The target is large ribosomal subunit protein uL24 from Novosphingobium aromaticivorans.

Target sequence: MAAAKIKKGDTVVVRSGKDKGRSGTVLQVLPKDEKVVVQGVNIAARHRKPSQQNPQGGIDRFEAPLHISKVSVADKDGKPTRVRFETKDGKKVRVAVKSGETIDG

Starting minibinder sequence: GLSIKEMFEEVVKNYEGKEALIELFKLYYDLVKEKGKDEDKAYDVYADFIDRLVKEGKVSPEDAMFFKFNAMFGFNKPEDVVENFENQ

Computed backbone of the complex, before any changes:
């Protein structure tokens, strides 16, 4: 049974693109789209036009979703790691592949 | 008929807090995805009402951002968005 390798609250490192090398906390996982939302990464802006109710308009800024292939989970030292699953105390837990340490998440 | 603004006003009259955010999103989705209204106009009004709720202290900025996010990147139906909101 496959479980999600990236969870809300994980620290991840961006592997590619304009934010390559940046780290951030996963704010949201979008499993149907295979995407995640990472704090401070992939910022998009949407401009709202002036109106009678809001004569100044506005700008809404978001971390846009990022495909899971563009990030890696960070270990306790903040370094990117691959993830595998082990069973501990009857529960499936994520483990950093090289170190063998359980990932807090 | 009611204008888009009047429709959103009715939501905030009848619902409070998190329920108001949910109902604002459902209305936004219906207007844009079901009725084909101008997405930019609908979003601007929707987001303005959410900002009002935040300024009035009725909803958290985090909850407000969740619903703005799902309108901007919202390829999901309202029931999926609500489920995600309640399970986060």
């Amino acid at each position: 049974m496959a479980a999600a390798k990236i969870k809300k609250g994980d620290t991840v490192v961006v592997r590619s693109g304009k934010d390559k090398g940046r780290s951030g906390t996963v704010l949201q996982v979008l499993p149907k789209d295979e995407k995640v939302v990472v704090q401070g990464v992939n910022i998009a802006a949407r401009h709202r036009k002036p109106s009678q109710q809001n004569p100044q308009g506005g700008i809404d800024r978001f971390e846009a979703p990022l495909h899971i292939s563009k990030v890696s989970v960070a270990d306790k030292d903040g370094k990117p790691t691959r993830v595998r699953f082990e069973t501990k105390d009857g529960k499936k837990v994520r483990v950093a592949v090289k170190s063998g340490e359980t990932i807090d998440g | 008929g009611l204008s888009i603004k009047e429709m959103f006003e009715e939501v905030v009259k009848n619902y409070e807090g998190k329920e108001a955010l949910i109902e604002l999103f459902k209305l936004y989705y219906d207007l844009v995805k079901e009725k084909g209204k101008d997405e930019d106009k609908a979003y601007d009004v929707y987001a303005d009402f959410i900002d009002r709720l935040v300024k009035e202290g009725k909803v958290s900025p985090e909850d407000a951002m969740f619903f703005k996010f799902n309108a901007m990147f919202g390829f999901n139906k309202p029931e999926d968005v609500v489920e995600n909101f309640e399970n986060q």

All structures here were predicted, and every judgment about binding was computed from them rather than measured.

## Design 1: E39K/F49Y/K68Q

In the starting binder, Glu39 formed a salt bridge with target Arg46, and Phe49 grazed target Gln53. Binder Lys68 lay against the target's Phe62 and paired with its Asp60, close to the like charge of its Arg48. With E39K/F49Y/K68Q the design ranked far worse, so the start remained the reference. No reliable binding pose emerged. Putting a lysine opposite Arg46 probably turned attraction into repulsion, although the mutations cannot be judged separately.

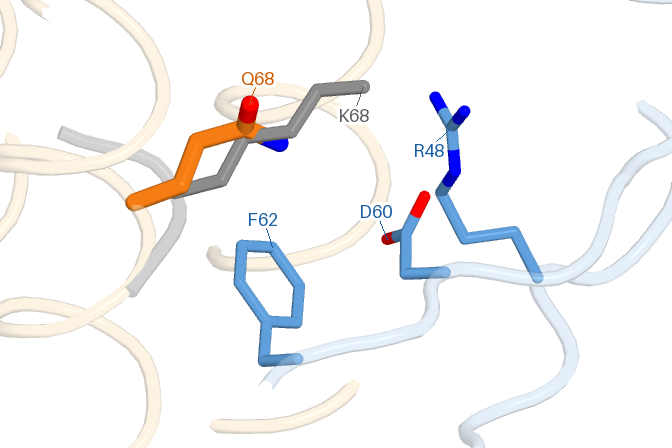
K68Q beside target Arg48, Asp60 and Phe62, with the old side chain gray, the new one orange and target residues blue. Throughout, dashed lines are the polar contacts of just the one model drawn; the text follows the consensus of the predictions, so the two can differ.

## Design 2: F75E/D80E

F75E changed a loop residue that had no consistent target contact, and D80E lengthened the helix 5 acid paired with target Lys32. The combination was predicted to improve binding and became the reference. Glu80 kept the salt bridge, while Glu75 found no regular partner, so the contacts do not explain the gain. Extra negative charge may simply have suited this basic target.

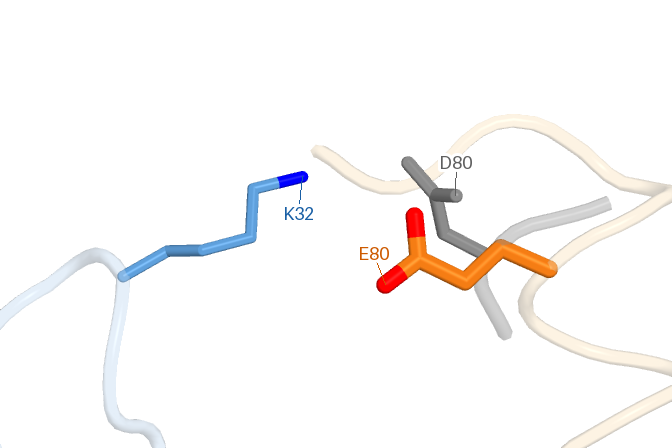
D80E next to target Lys32.

## Design 3: M72L/F73V

M72L/F73V altered neighbors on helix 4: Met72 rested on target Arg46 and Phe62, and Phe73 covered target Phe62, Ala64 and Pro65. Predicted binding weakened sharply, and the binder could not be placed with confidence. Both replacements are hydrophobic, but they are branched and shorter, and probably could not reach across the same surface.

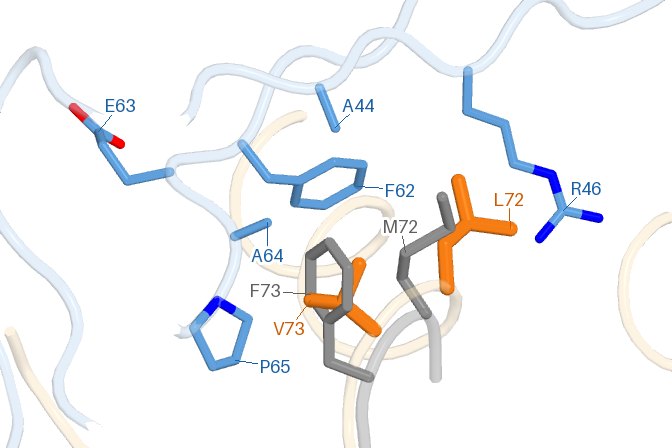
M72L/F73V laid onto the earlier design's pose, near target Arg46, Phe62, Ala64 and Pro65.

## Design 4: Y43Q/F69M

Y43Q/F69M removed aromatic rings from helices 3 and 4. Tyr43 had lain against target Arg46 and Arg48 and hydrogen-bonded to Asp60, while Phe69 touched target Val37, Phe62 and Pro65. This design ranked far below the reference.

Gln43 hydrogen-bonded to target Arg46, which traded its salt bridge with binder Glu39 for one with Asp44. Met69 met target Leu30 and Pro65. The rearrangement suggests that flexible side chains held the helices in position less well than the rings had.

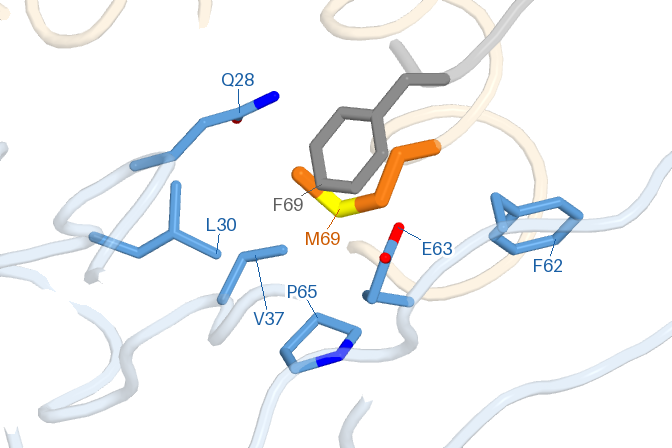
F69M among target Leu30, Val37, Phe62 and Pro65.

## Design 5: A47V/D48E/K68R

The mutations A47V/D48E/K68R surrounded target Arg48. Binder Ala47 touched it, Asp48 paired with it and hydrogen-bonded to target Asn54, and Lys68 sat nearby on target Asp60 and Phe62. Together they were predicted to impair binding severely, leaving no trustworthy pose. Each substitution is conservative, but each adds bulk, and the combination may have disturbed the fit around the arginine.

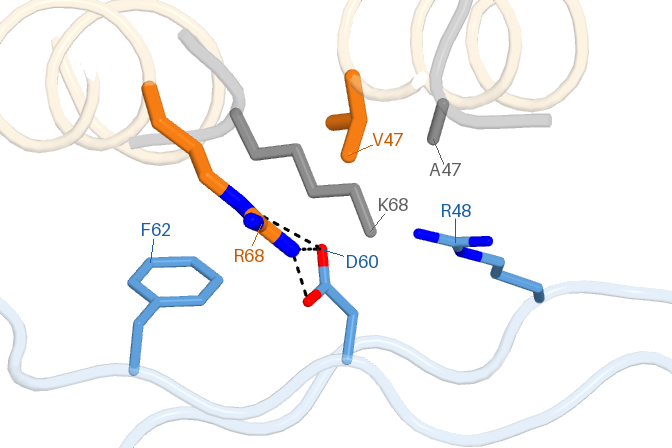
K68R and A47V with target Arg48, Asp60 and Phe62.

## Design 6: Y43P/K68T/E80F

Y43P/K68T/E80F replaced the tyrosine lying on target Arg46, Arg48 and Asp60, the lysine paired with Asp60, and the glutamate paired with target Lys32. The result ranked much worse, and its position on the target was uncertain. Proline lacks a backbone amide hydrogen and may have distorted helix 3, on top of the loss of the ring and the charged partners.

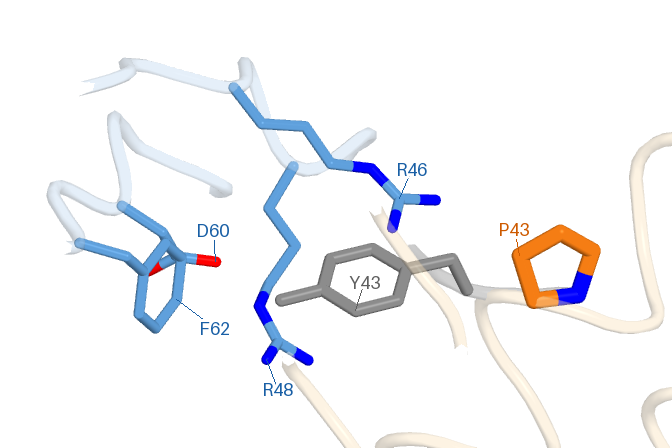
Y43P facing target Arg46, Arg48, Asp60 and Phe62.

## Design 7: D44Y/A47F/M65F

D44Y/A47F/M65F introduced aromatic rings where Asp44 and Ala47 had touched target Arg48 and Met65 had touched target Phe62. Asp44 also hydrogen-bonded to the backbone of target Lys49. A large loss of binding was predicted, with no dependable model of the complex. The rings on helix 3 plausibly obstructed its close approach to Arg48, and an acid beside that arginine was gone too.

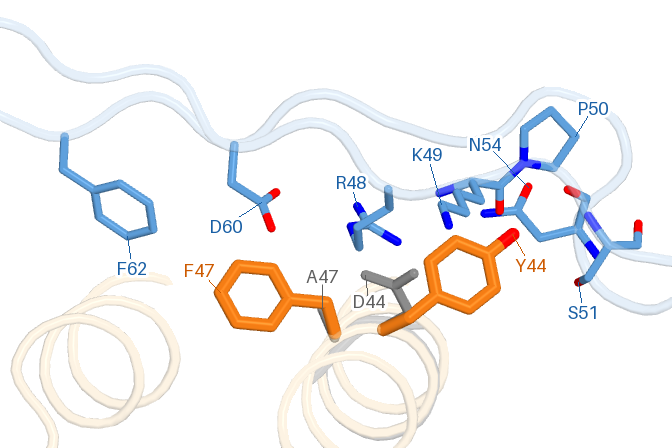
D44Y and A47F superimposed on the earlier design's pose, around target Arg48, Lys49, Asn54 and Asp60.

## Design 8: Y43P/D44W

Y43P/D44W changed the adjacent helix 3 residues that together engaged target Arg46, Arg48, Asp60 and the Lys49 backbone. It ranked far worse than the reference and gave no convincing pose. A strained helix, lost hydrogen bonds and the bulk of tryptophan are all reasonable explanations, and this design cannot distinguish them.

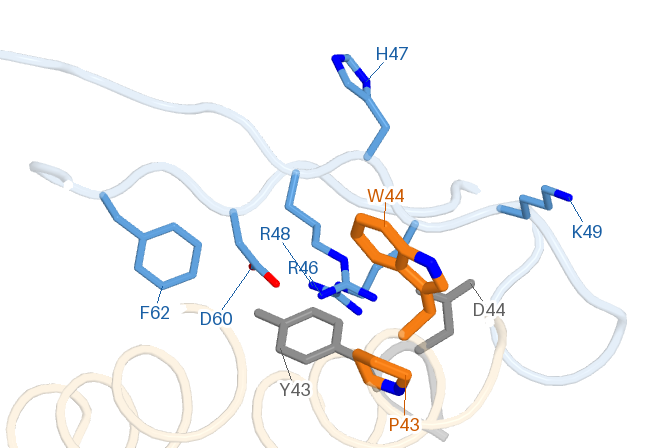
Y43P/D44W laid onto the earlier design's pose, beside target Arg46, Arg48, Lys49 and Asp60.

## Design 9: D40P/K68S/F69V

Before D40P/K68S/F69V, binder Asp40 and Lys68 formed salt bridges with target Arg46 and Asp60, respectively, and Phe69 sat on target Val37, Phe62 and Pro65. Predicted binding was essentially unchanged, and the reference was kept.

Pro40 only brushed Arg46, Ser68 still touched Phe62, and Val69 met target Gln28, Phe62 and Pro65. New contacts may have compensated, including a salt bridge from binder Glu62 to target Lys8 and a hydrogen bond from the binder's Ala47 backbone to target Arg48. None of the replaced side chains appeared indispensable.

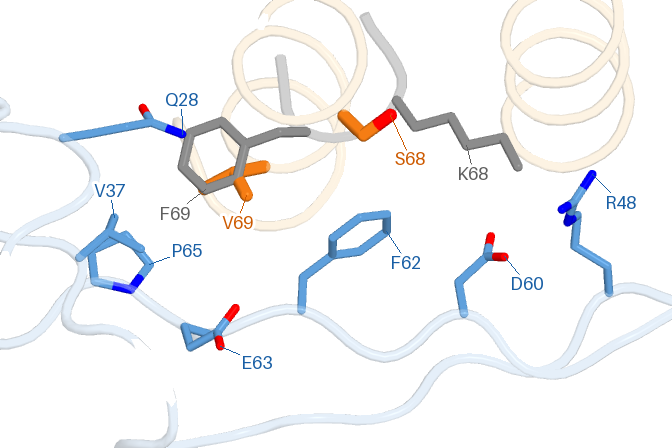
F69V and K68S near target Gln28, Val37, Asp60, Phe62 and Pro65.

## Design 10: F69M/N76G

F69M/N76G exchanged the ring on target Val37, Phe62 and Pro65 for methionine and removed a loop side chain that skimmed target Lys32. The pair was predicted to weaken binding. Met69 retained only Phe62, Gly76 had no lasting contact, and binder Lys68 stopped packing against target Asp60. Methionine may have fitted the patch less well, or glycine may have loosened the loop.

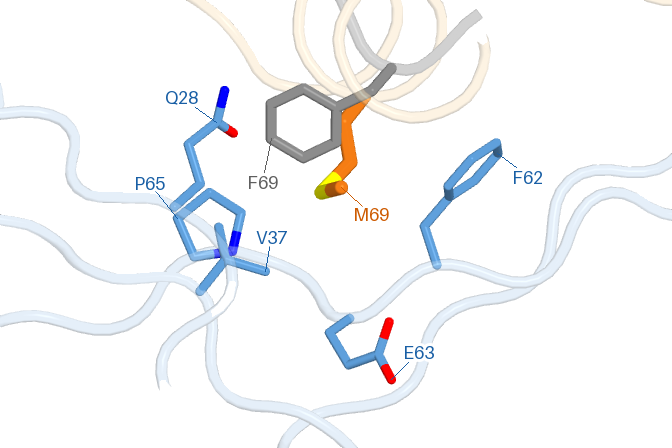
F69M with target Val37, Phe62 and Pro65.

## Design 11: K5P/F69M

The same substitution of Phe69, over target Val37, Phe62 and Pro65, was next combined with K5P in helix 1, where Lys5 had scarcely reached target Gln53. The design ranked worse. Met69 contacted target Leu30, Val37 and Pro65 but not Phe62, Pro5 had no stable partner, and binder Glu80 lost its salt bridge to target Lys32. The recurring losses suggest that methionine suits position 69 poorly, although it was never tested alone.

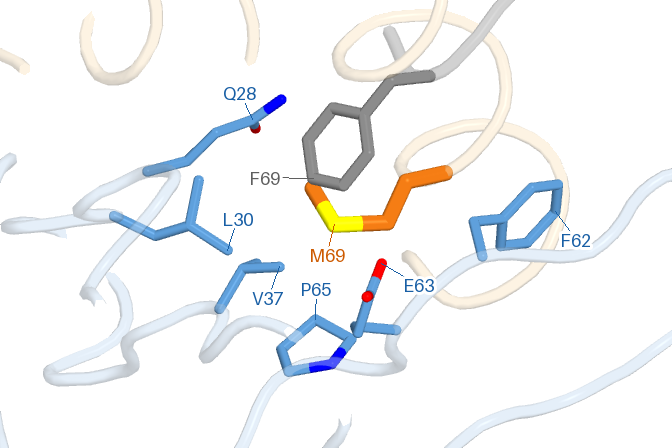
F69M against target Leu30, Val37, Phe62 and Pro65.

## Design 12: Y43W/F69Y

Y43W/F69Y kept both positions aromatic while enlarging Tyr43, on target Arg46, Arg48 and Asp60, and Phe69, on target Val37, Phe62 and Pro65. Binding was predicted to be greatly impaired, and no pose was reliable enough to interpret. Tryptophan probably could not reproduce the tyrosine hydroxyl's bond to Asp60, though the new hydroxyl at position 69 may also have mattered.

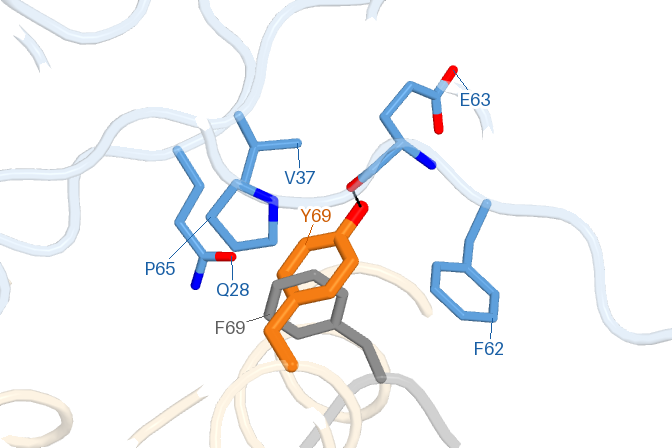
F69Y beside target Gln28, Val37, Phe62 and Pro65.

## Design 13: D40E/F69R/N76M

D40E/F69R/N76M lengthened the acid paired with target Arg46, put a charge in place of the ring on target Val37, Phe62 and Pro65, and replaced the asparagine that grazed target Lys32. It ranked better and became the reference, carrying F75E/D80E with it.

Glu40 paired with target Lys49 instead, and Met76 settled against target Leu30. Arg69 still lay on Val37 and Phe62 and hydrogen-bonded to target Gln28, which binder Phe66 and Asn70 now engaged as well. Arginine's hydrocarbon stem and polar tip plausibly suit a hydrophobic patch with a polar rim, but any of these mutations could have driven the gain.

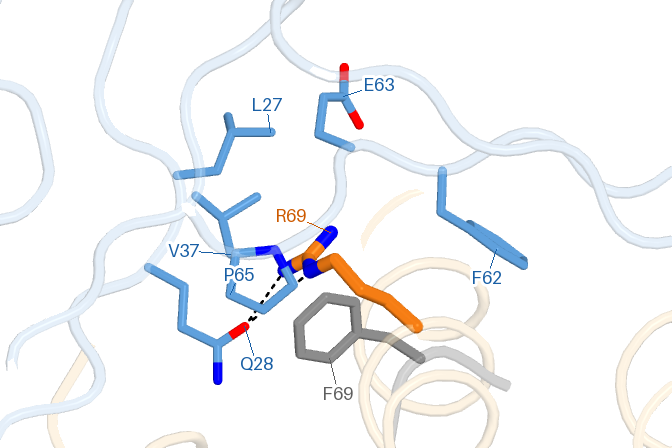
F69R among target Gln28, Val37, Phe62 and Pro65.

## Design 14: Y43E/A47R/M65R

Y43E/A47R/M65R put charges at uncharged positions. Tyr43 had contacted target Arg46, Arg48 and Asp60, Ala47 had nestled against Arg48, and Met65 had touched target Phe62. The mutations were predicted to weaken binding.

Glu43, Arg47 and Arg65 formed salt bridges with target Arg46, Asp60 and Glu63, respectively. However, binder Arg47 sat near the like charge of target Arg48, and binder Glu39, Asp44 and Asp48 each lost an interaction. The new ion pairs apparently did not repay the missing ring and the disturbance along helix 3.

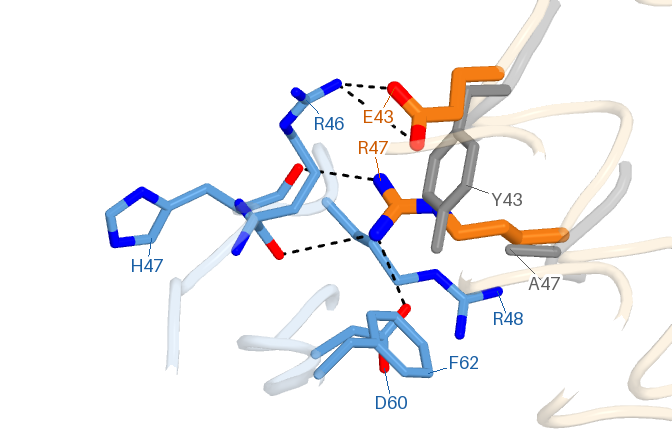
A47R and Y43E with target Arg46, His47, Arg48 and Asp60.

## Design 15: F49T/M65N

F49T/M65N substituted smaller polar residues for Phe49, in marginal contact with target Gln53, and Met65, on target Phe62. Predicted binding improved, and both mutations were carried into the new reference.

Thr49 and Asn65 made much the same contacts as their predecessors. Elsewhere, the backbone of binder Asp48 gained a hydrogen bond to Gln53, while binder Lys68 lost its salt bridge to target Asp60. Helix 3 may have settled more favorably against the target's loop, but the contacts offer only a weak explanation.

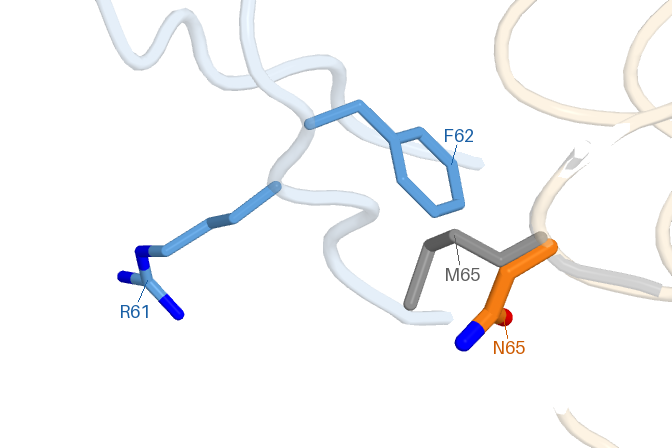
M65N next to target Arg61 and Phe62.

## Design 16: K5A/R52Y

K5A/R52Y changed peripheral binder residues that each only brushed target Gln53. The design ranked about level with the reference and was not adopted. Neither new side chain held a target contact, and binder Asp48 lost its interactions with Gln53. Those interactions, like the replaced side chains, therefore seemed to matter little by themselves.

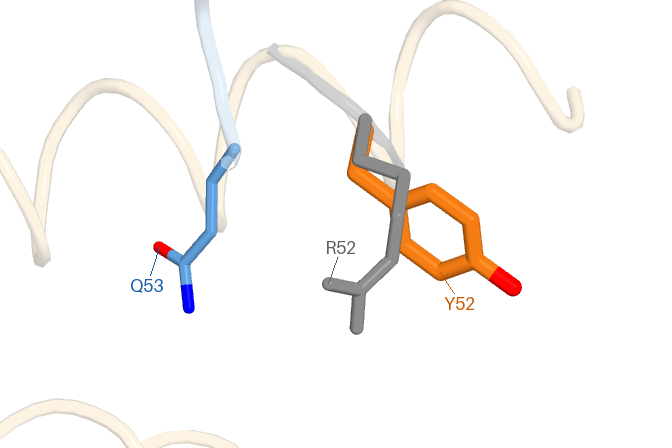
R52Y near target Gln53.

## Design 17: F66N/K68W

F66N/K68W altered helix 4, where Phe66 leaned on target Gln28 and Lys68 lay on target Phe62 near Arg48. The prediction was for weaker binding. Asn66 hardly reached Gln28, while Trp68 covered target Asp60 and Phe62, and binder Tyr43 no longer packed against Asp60. Lost packing at position 66 or crowding at 68 probably outweighed a new salt bridge from binder Arg69 to target Glu63.

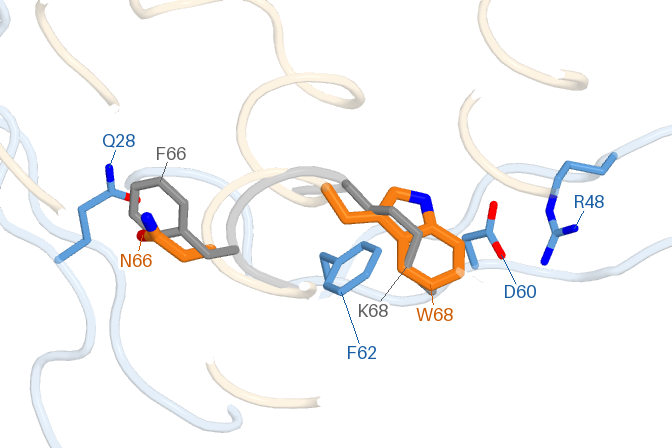
F66N/K68W with target Gln28, Arg48, Asp60 and Phe62.

## Design 18: D48E/R69M/M72F

D48E/R69M/M72F involved well-connected residues. Asp48 paired with target Arg48 and hydrogen-bonded to Ser51, Gln53 and Asn54 in the adjoining loop. Arg69 engaged target Gln28, Val37 and Phe62, and Met72 lay along target Ala44, Ala45, Arg46 and Phe62. The design ranked far worse.

Glu48 kept only glancing contacts, Met69 lacked the Gln28 hydrogen bond, and Phe72 missed both alanines. The loop's polar network probably needs the shorter reach of aspartate, and a rigid ring may follow the target's strand less closely than methionine does.

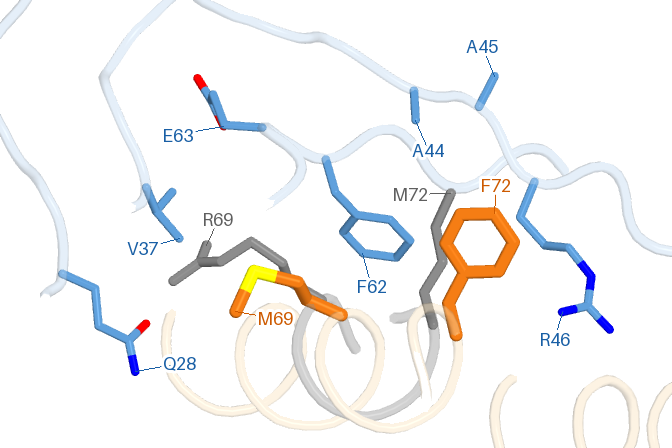
R69M and M72F among target Gln28, Val37, Ala44, Ala45, Arg46 and Phe62.

## Design 19: T49F/R69F/E75F

T49F/R69F/E75F restored phenylalanines from the starting sequence. In the reference, Thr49 grazed target Gln53, Arg69 engaged target Gln28, Val37 and Phe62, and Glu75 by now paired with target Lys35 despite the nearby Asp33. The reversal was predicted to weaken binding greatly.

Phe69 regained target Pro65 and Phe75 touched target Leu30, Asp33 and Pro65, but the Gln28 and Lys35 bonds were gone. Phe49 stayed marginal, and binder Glu40 and Asp48 lost polar contacts with the target's loop. Added hydrophobic surface seemingly could not replace these specific interactions.

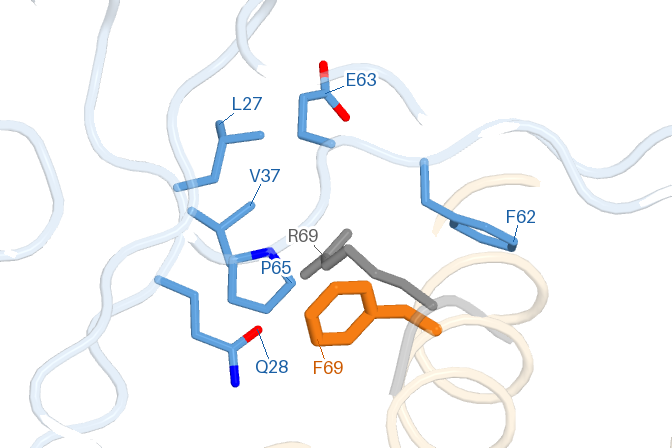
R69F beside target Gln28, Val37, Phe62 and Pro65.

## The final design

Design 15 was the best overall and ranked far better than the start, with a confidently predicted interface. It carried D40E/F49T/M65N/F69R/F75E/N76M/D80E.

Final sequence: GLSIKEMFEEVVKNYEGKEALIELFKLYYDLVKEKGKDEEKAYDVYADTIDRLVKEGKVSPEDANFFKRNAMFGEMKPEEVVENFENQ

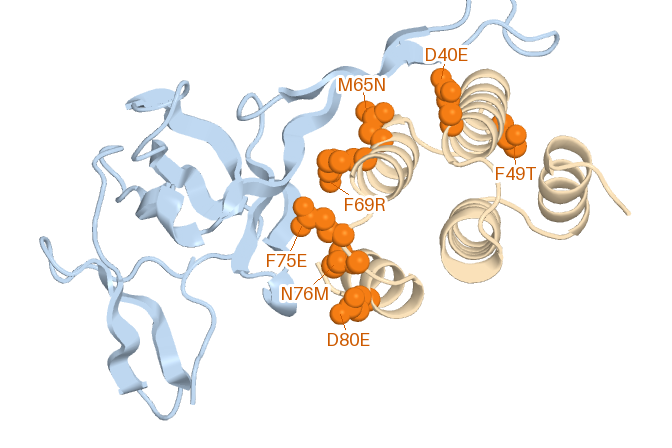
The whole final complex, with the target pale blue, the binder pale orange and side chains that differ from the start as orange spheres.

## What this target wants from a binder

The predictions favor an acidic helix 3 facing the target's basic stretch, with binder Glu39 at target Arg46, Glu40 at target Lys49, and Asp44, Asp48 and Asp51 around target Arg48. Within that helix they favor tyrosine at 43 to combine packing with a bond to target Asp60, a small residue at 47, and aspartate at 48 to engage the target's loop.

On helix 4, they favor binder Met72 and Phe73 over target Phe62 and its neighbors, with Phe66 and Arg69 reaching target Gln28. Around the edge, the preferred design placed binder Met76 on target Leu30, and Glu75 and Glu80 opposite target Lys35 and Lys32. Small polar residues were accommodated at binder positions 49, 65 and 68.

The predictions argue against proline at 43, added bulk or positive charge along helix 3's contact face, shorter branched residues at 72 and 73, and methionine at 69. Because mutations always came in groups, each of these single-position preferences remains an inference.